Engineer: An arginine on a strand of the acyl-CoA thioester hydrolase YbgC, from Pseudomonadota, meets a strand, a loop and a helix of our 66-residue minibinder.

The target is: MRFLWPVRVYYEDTDAGGVVYHASYLKYFERARTELLREKGFYQHDLREYDHVAFVVRKLTIDYIAPARLDELLKVESEITTLRGASMTFSQKLINQDGVVLCRADVLVVCVDSLKMKPVGLPKSIIAEFK

The starting binder is: GRVLNPAEEDRLISSLLEEGYIRFEQDGNTVTFELVISDSYSDEEMAELWEQFAQMQDIVARRADQ

In silico complex, binder last:
């Protein structure tokens, strides 16, 4: 399942030359993962409040392919490629209006108990939605 | 989180790598970060490591922006 989330590049995302900071790509990807879960009815606040779980990044592989620039309208394409008992792997691409992949990432996200921050099983509802 | 100065950032990164809490690899423009999980960590240590791991990712990305 492929999820698309739009991103406009703002001044705050870029250096003096209008080139997007590497750190800004991490934020674009995180926001897109959040919105993917939200699209399916999984709200980070509710998961923490009622299910007592949170998601944390355990492993990140990121490939910085080409620069993104001020005022571009981009999209993050996100897909959950692997679902395990306590973890999800996201495959993500940042794509410009010409269809060029500017940055890609594989992100291993682990479900943790929000109090102890130790791994716990994914909520059954999440497993059912994304299996 | 509080903002770390460059010396504090260096100490954080060095500590995480030297103690074996994280793995870091760079191959050209491809970067990989991984947190090593152990049952021997206390709840407080584990919580702190998740925060420090996220901080390290941001620091490394910022420094790559020369």
């Amino acid at each position: 399942m492929r999820f698309l989330w739009p991103v406009r590049v703002y001044y705050e995302d870029t250096d003096a030359g209008g080139v997007v900071y590497h750190a800004s790509y991490l934020k674009y990807f995180e926001r897109a993962r959040t919105e993917l879960l939200r699209e399916k009815g999984f709200y980070q606040h509710d998961l923490r409040e009622y299910d007592h779980v949170a998601f944390v990044v355990r492993k990140l592989t990121i490939d910085y392919i080409a620069p993104a620039r001020l005022d571009e309208l981009l999209k993050v394409e996100s897909e959950i490629t692997t679902l395990r008992g306590a973890s999800m792997t996201f495959s993500q691409k940042l794509i410009n209006q010409d269809g060029v992949v500017l940055c890609r990432a594989d992100v291993l996200v682990v479900c943790v108990d929000s109090l102890k921050m130790k791994p716990v099983g994914l909520p059954k509802s999440i497993i059912a939605e994304f299996k | 989180g509080r903002v770390l100065n460059p010396a504090e950032e260096d100490r954080l990164i060095s500590s995480l790598l030297e103690e074996g809490y994280i793995r870091f690899e760079q191959d050209g423009n491809t970067v990989t970060f991984e947190l090593v999980i152990s049952d021997s960590y206390s709840d407080e240590e584990m919580a702190e490591l998740w925060e420090q791991f996220a901080q390290m990712q941001d620091i490394v990305a910022r420094r790559a922006d020369q």

How do they fit together?

Analyst: The structures and effects discussed here come from a structural model, so they are plausible predictions that remain untested. That arginine is the target's R58. The binder's second strand and the loop before it pair with target residues 58 to 64 through backbone hydrogen bonds. Its second helix runs from the target's K116 to K118 loop across to target H22 and A23.

Engineer: What does F33Y do in the binder's pairing strand?

Analyst: Predicted binding stays about the same, so the start remains the working design. Tyrosine keeps the backbone hydrogen bond with target L60 and adds packing against that residue, without evident benefit.

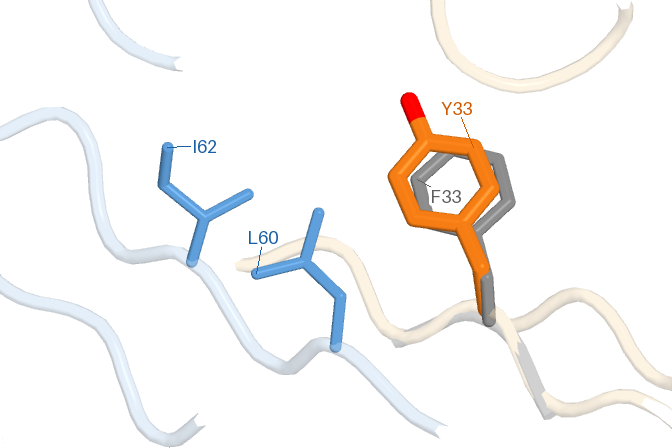
F33Y near target L60 and I62, with the old side chain gray, the new one orange and target residues blue. The close-ups each come from a single predicted structure, whose polar contacts are dashed; a bond that most other predictions lack is treated as absent in the text.

Engineer: And E45L with D58E, in the second helix?

Analyst: Computed binding goes up, and both edits enter the working design. Binder position 45 has no steady target contact either way. The longer E58 grazes target L26 as well as A23, but such faint contacts don't explain the gain.

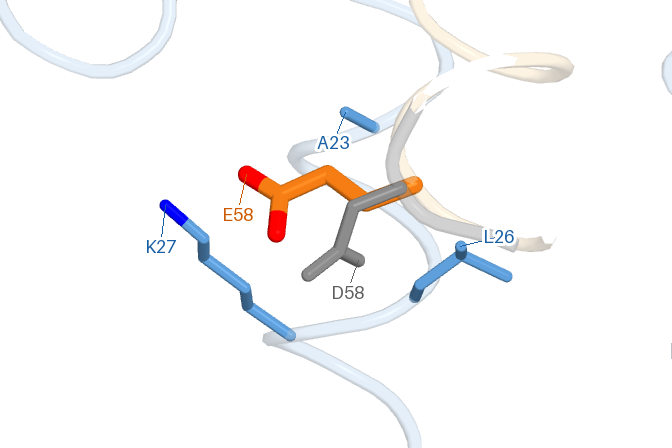
D58E beside target A23, L26 and K27.

Engineer: What about A61L, further along that helix?

Analyst: Predicted binding is stronger, so leucine is carried forward. Alanine touches only target H22 and A23, while leucine also reaches L26 and Y64. The larger nonpolar side chain probably fills space between the target's helix and strand.

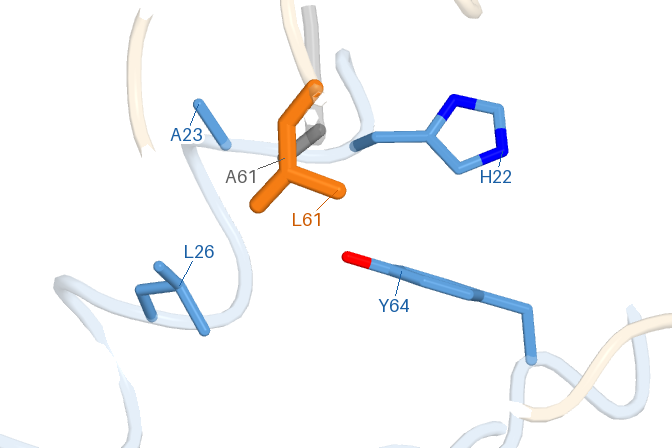
A61L among target H22, A23, L26 and Y64.

Engineer: How do M46Y and A64R fare, at opposite ends of the helix?

Analyst: Computed binding hardly moves, and neither is kept. Tyrosine adds target P119 to methionine's contact with K118. Arginine rests against target H22 as alanine does, while binder D65 loses its packing there.

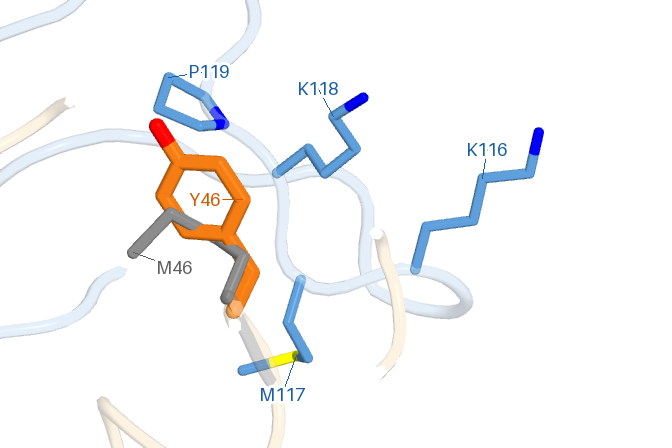
M46Y by target K116, M117, K118 and P119.

Engineer: Back on the strand, what of T30I with V31Y?

Analyst: This variant is a better predicted binder and becomes the working design. Isoleucine trades threonine's hydrogen bond to target D63 for packing. Tyrosine keeps the backbone bond with target I62, but leans on target Y64 where valine leans on I62. Contact between the rings may help, though this variant cannot separate the edits.

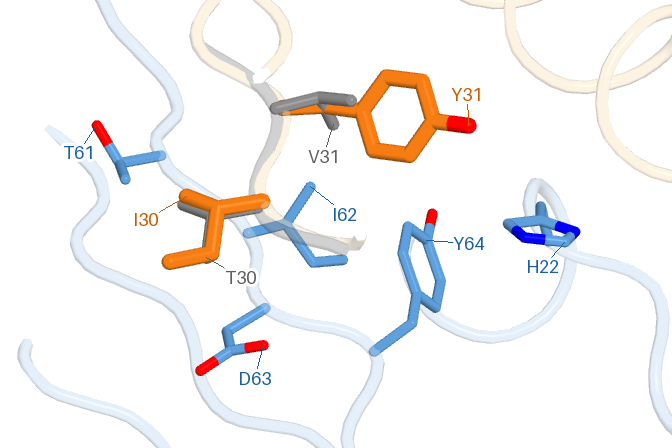
V31Y and T30I with target H22 and T61 through Y64.

Engineer: Suppose we combine I30F on the strand with F53R on the helix?

Analyst: Predicted binding is far weaker, so both are dropped. Binder F30 touches target T61 as well as D63, but R53 gives up phenylalanine's packing against target R58 and only brushes V56 and V57. Hydrogen bonds from binder T32 to target T61 and from binder L35 to target R58 are also lost. A positive charge near that arginine is a plausible cause, though the edits come together.

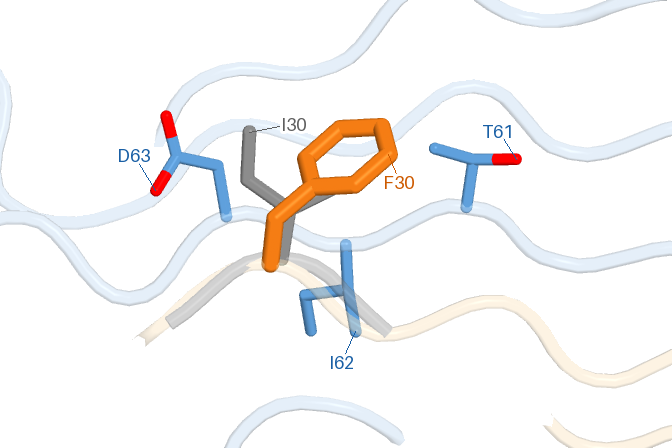
I30F facing target T61, I62 and D63.

Engineer: What happens with N29Y in the loop and A47I in the helix?

Analyst: They are expected to make little difference and are left out. Tyrosine repeats asparagine's backbone bond and packing with target Y64. Isoleucine extends alanine's contact with target M117 to K116.

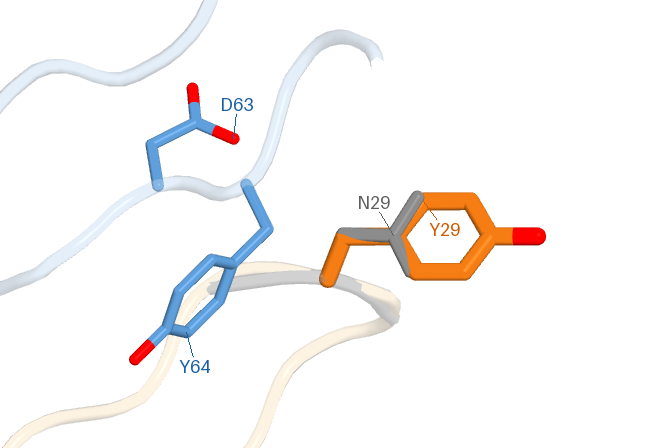
N29Y next to target D63 and Y64.

Engineer: And D43E, early in the helix?

Analyst: Computed binding holds level, and aspartate stays. Glutamate lies against target K116 and K118 but loses aspartate's salt bridges to them, suggesting those bridges contribute little.

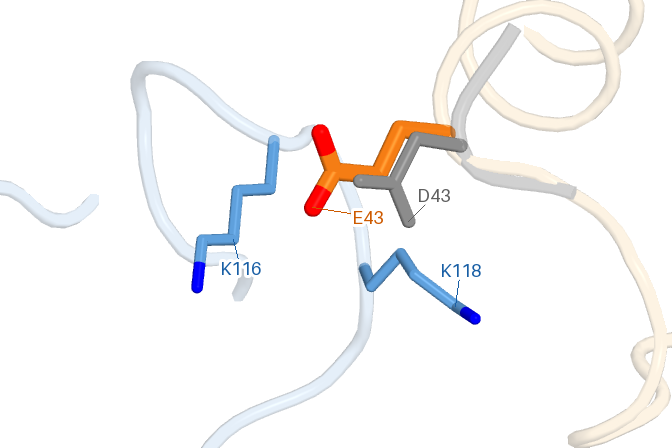
D43E with target K116 and K118.

Engineer: What about S42T in the adjoining loop?

Analyst: Predicted binding is essentially unchanged, so serine remains. Either small hydroxyl side chain only skims target K118, which probably leaves the added methyl group little to do.

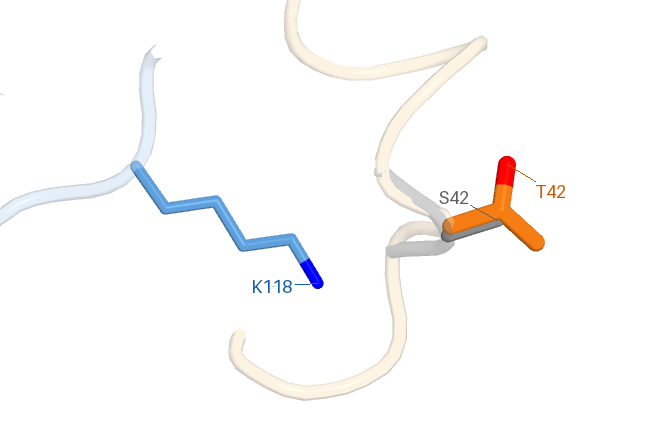
S42T near target K118.

Engineer: How about L35Q on the strand with Y41S in that loop?

Analyst: The pair is expected to hurt badly and is discarded. In the working design, L35 and Y41 make backbone-mediated hydrogen bonds with target R58 and K118, respectively. The variant cannot be placed reliably on the target, so its contacts are unknown. Losing two bulky, largely nonpolar side chains might undermine the shape that presents those bonds.

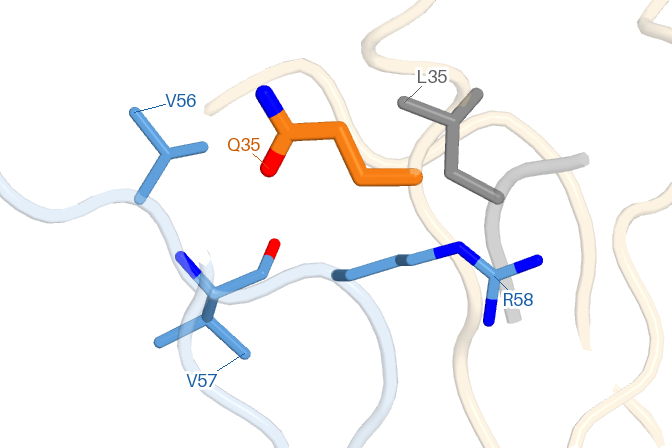
L35Q alongside target V56, V57 and R58.

Engineer: What do I30H and Y31M do?

Analyst: They give a comparable predicted binder, and the working design stands. Histidine both touches and hydrogen-bonds to target D63. Methionine preserves the backbone bond with target I62 and the contact with Y64, so a ring seems unnecessary at binder position 31.

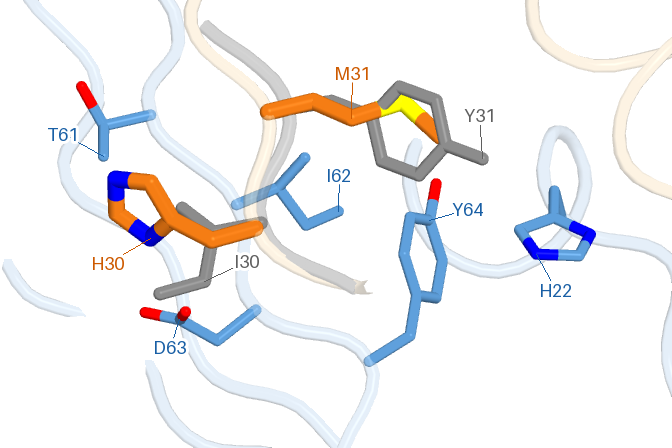
Y31M and I30H with target H22 and T61 through Y64.

Engineer: And I30T with Y31F?

Analyst: Computed binding is about the same, and neither is adopted. Threonine regains its hydrogen bond to target D63, and phenylalanine still reaches target Y64. Since the original threonine serves here, the earlier gain probably owes more to replacing binder V31.

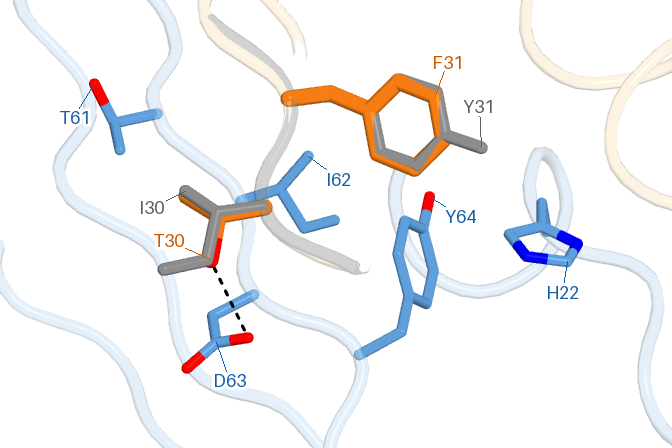
Y31F and I30T against target H22 and T61 through Y64.

Engineer: What if I30Y accompanies D43E?

Analyst: Predicted binding neither rises nor falls appreciably, so nothing is carried forward. Tyrosine spans target T61 and D63, and glutamate again forgoes the salt bridges. A ring is evidently tolerated at binder position 30, which points toward F53R as the source of the loss when paired with I30F.

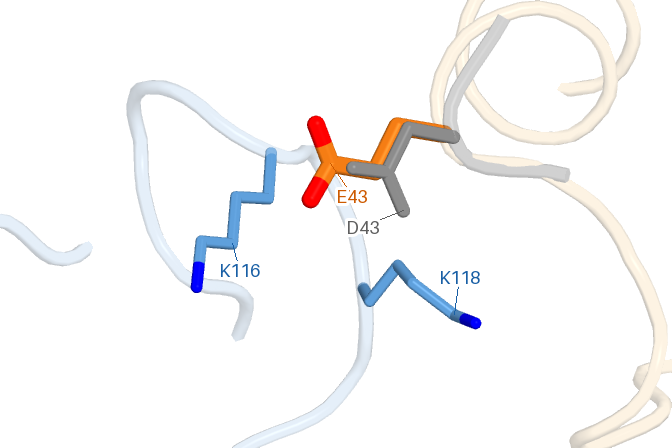
D43E beside target K116 and K118.

Engineer: How does I37L fare, just past the strand?

Analyst: It has little effect on computed binding, and isoleucine stays. Leucine keeps the contact with target R58 but loses P119, and binder D43 loses its salt bridge to target K116. Neither appears essential.

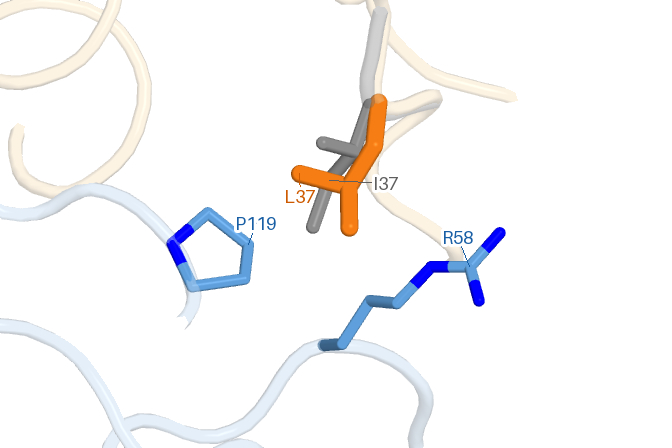
I37L near target R58 and P119.

Engineer: And Q57V in the helix?

Analyst: No real change in binding is expected, so glutamine is retained. Polar or nonpolar, the side chain makes only glancing contact with target L26 and L60.

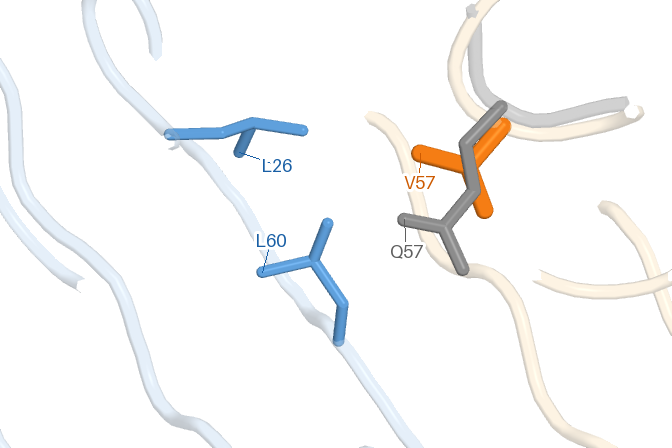
Q57V by target L26 and L60.

Engineer: What about Y31F together with I37L?

Analyst: Predicted binding is similar, and the working design is unchanged. Phenylalanine maintains the contacts with target I62 and Y64, so tyrosine's hydroxyl looks dispensable. Here leucine touches both target R58 and P119, as isoleucine does.

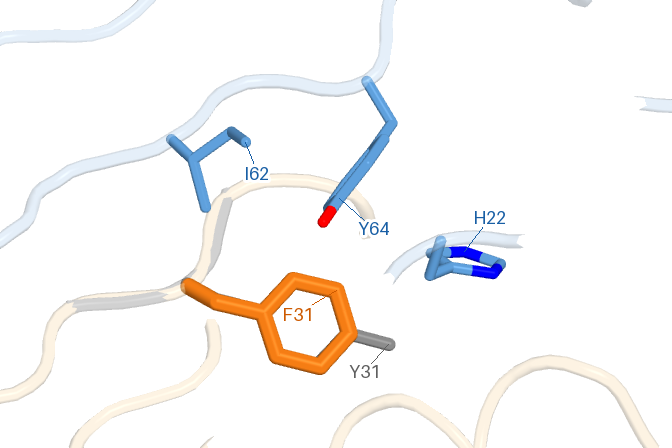
Y31F among target H22, I62 and Y64.

Engineer: What does N29F do?

Analyst: Computed binding stays level, so asparagine remains. Phenylalanine makes the same backbone bond and packing contact with target Y64. As with tyrosine there, the ring seems to add little to what the backbone provides.

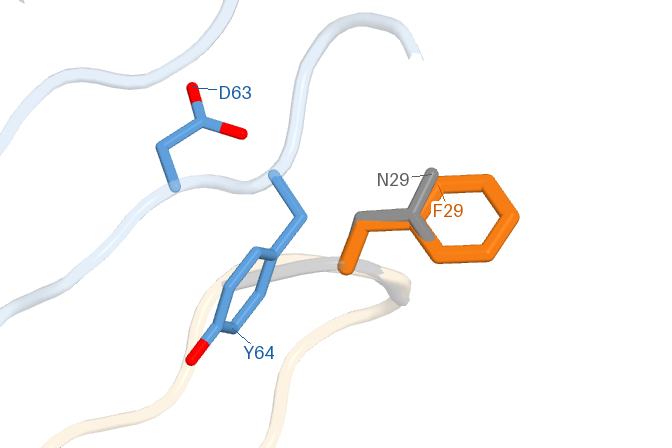
N29F next to target D63 and Y64.

Engineer: Which design comes out best overall?

Analyst: The one carrying T30I, V31Y, E45L, D58E and A61L. It is a far better predicted binder than the start, with a confidently modelled interface.

Its sequence is: GRVLNPAEEDRLISSLLEEGYIRFEQDGNIYTFELVISDSYSDELMAELWEQFAQMQEIVLRRADQ

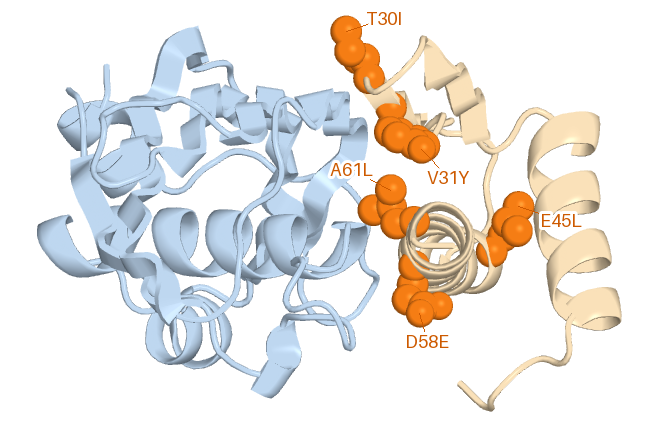
The whole final complex, with the target pale blue, the binder pale orange and side chains that differ from the start as orange spheres.

Engineer: So what does this target want from a binder?

Analyst: The predictions favor a backbone that pairs binder positions 29, 31, 33 and 35 with target Y64, I62, L60 and R58. They favor sizeable nonpolar side chains around target Y64: leucine at binder position 61, and tyrosine, phenylalanine or methionine at 31. Binder L45 and E58 are favored as a pair, for unclear reasons. Binder W50, never varied, lies against target V56, R58, V112 and M117, while binder D65 hydrogen-bonds to target H22.

Binder positions 29 and 30 accept varied chemistry, and extra contact with the target's K116 to P119 loop brings no predicted gain. The predictions favor keeping binder L35, Y41 and F53. With the caution that the evidence comes from paired edits, they argue against a polar side chain at 35 combined with a small one at 41, and against a positive charge at 53, beside target R58.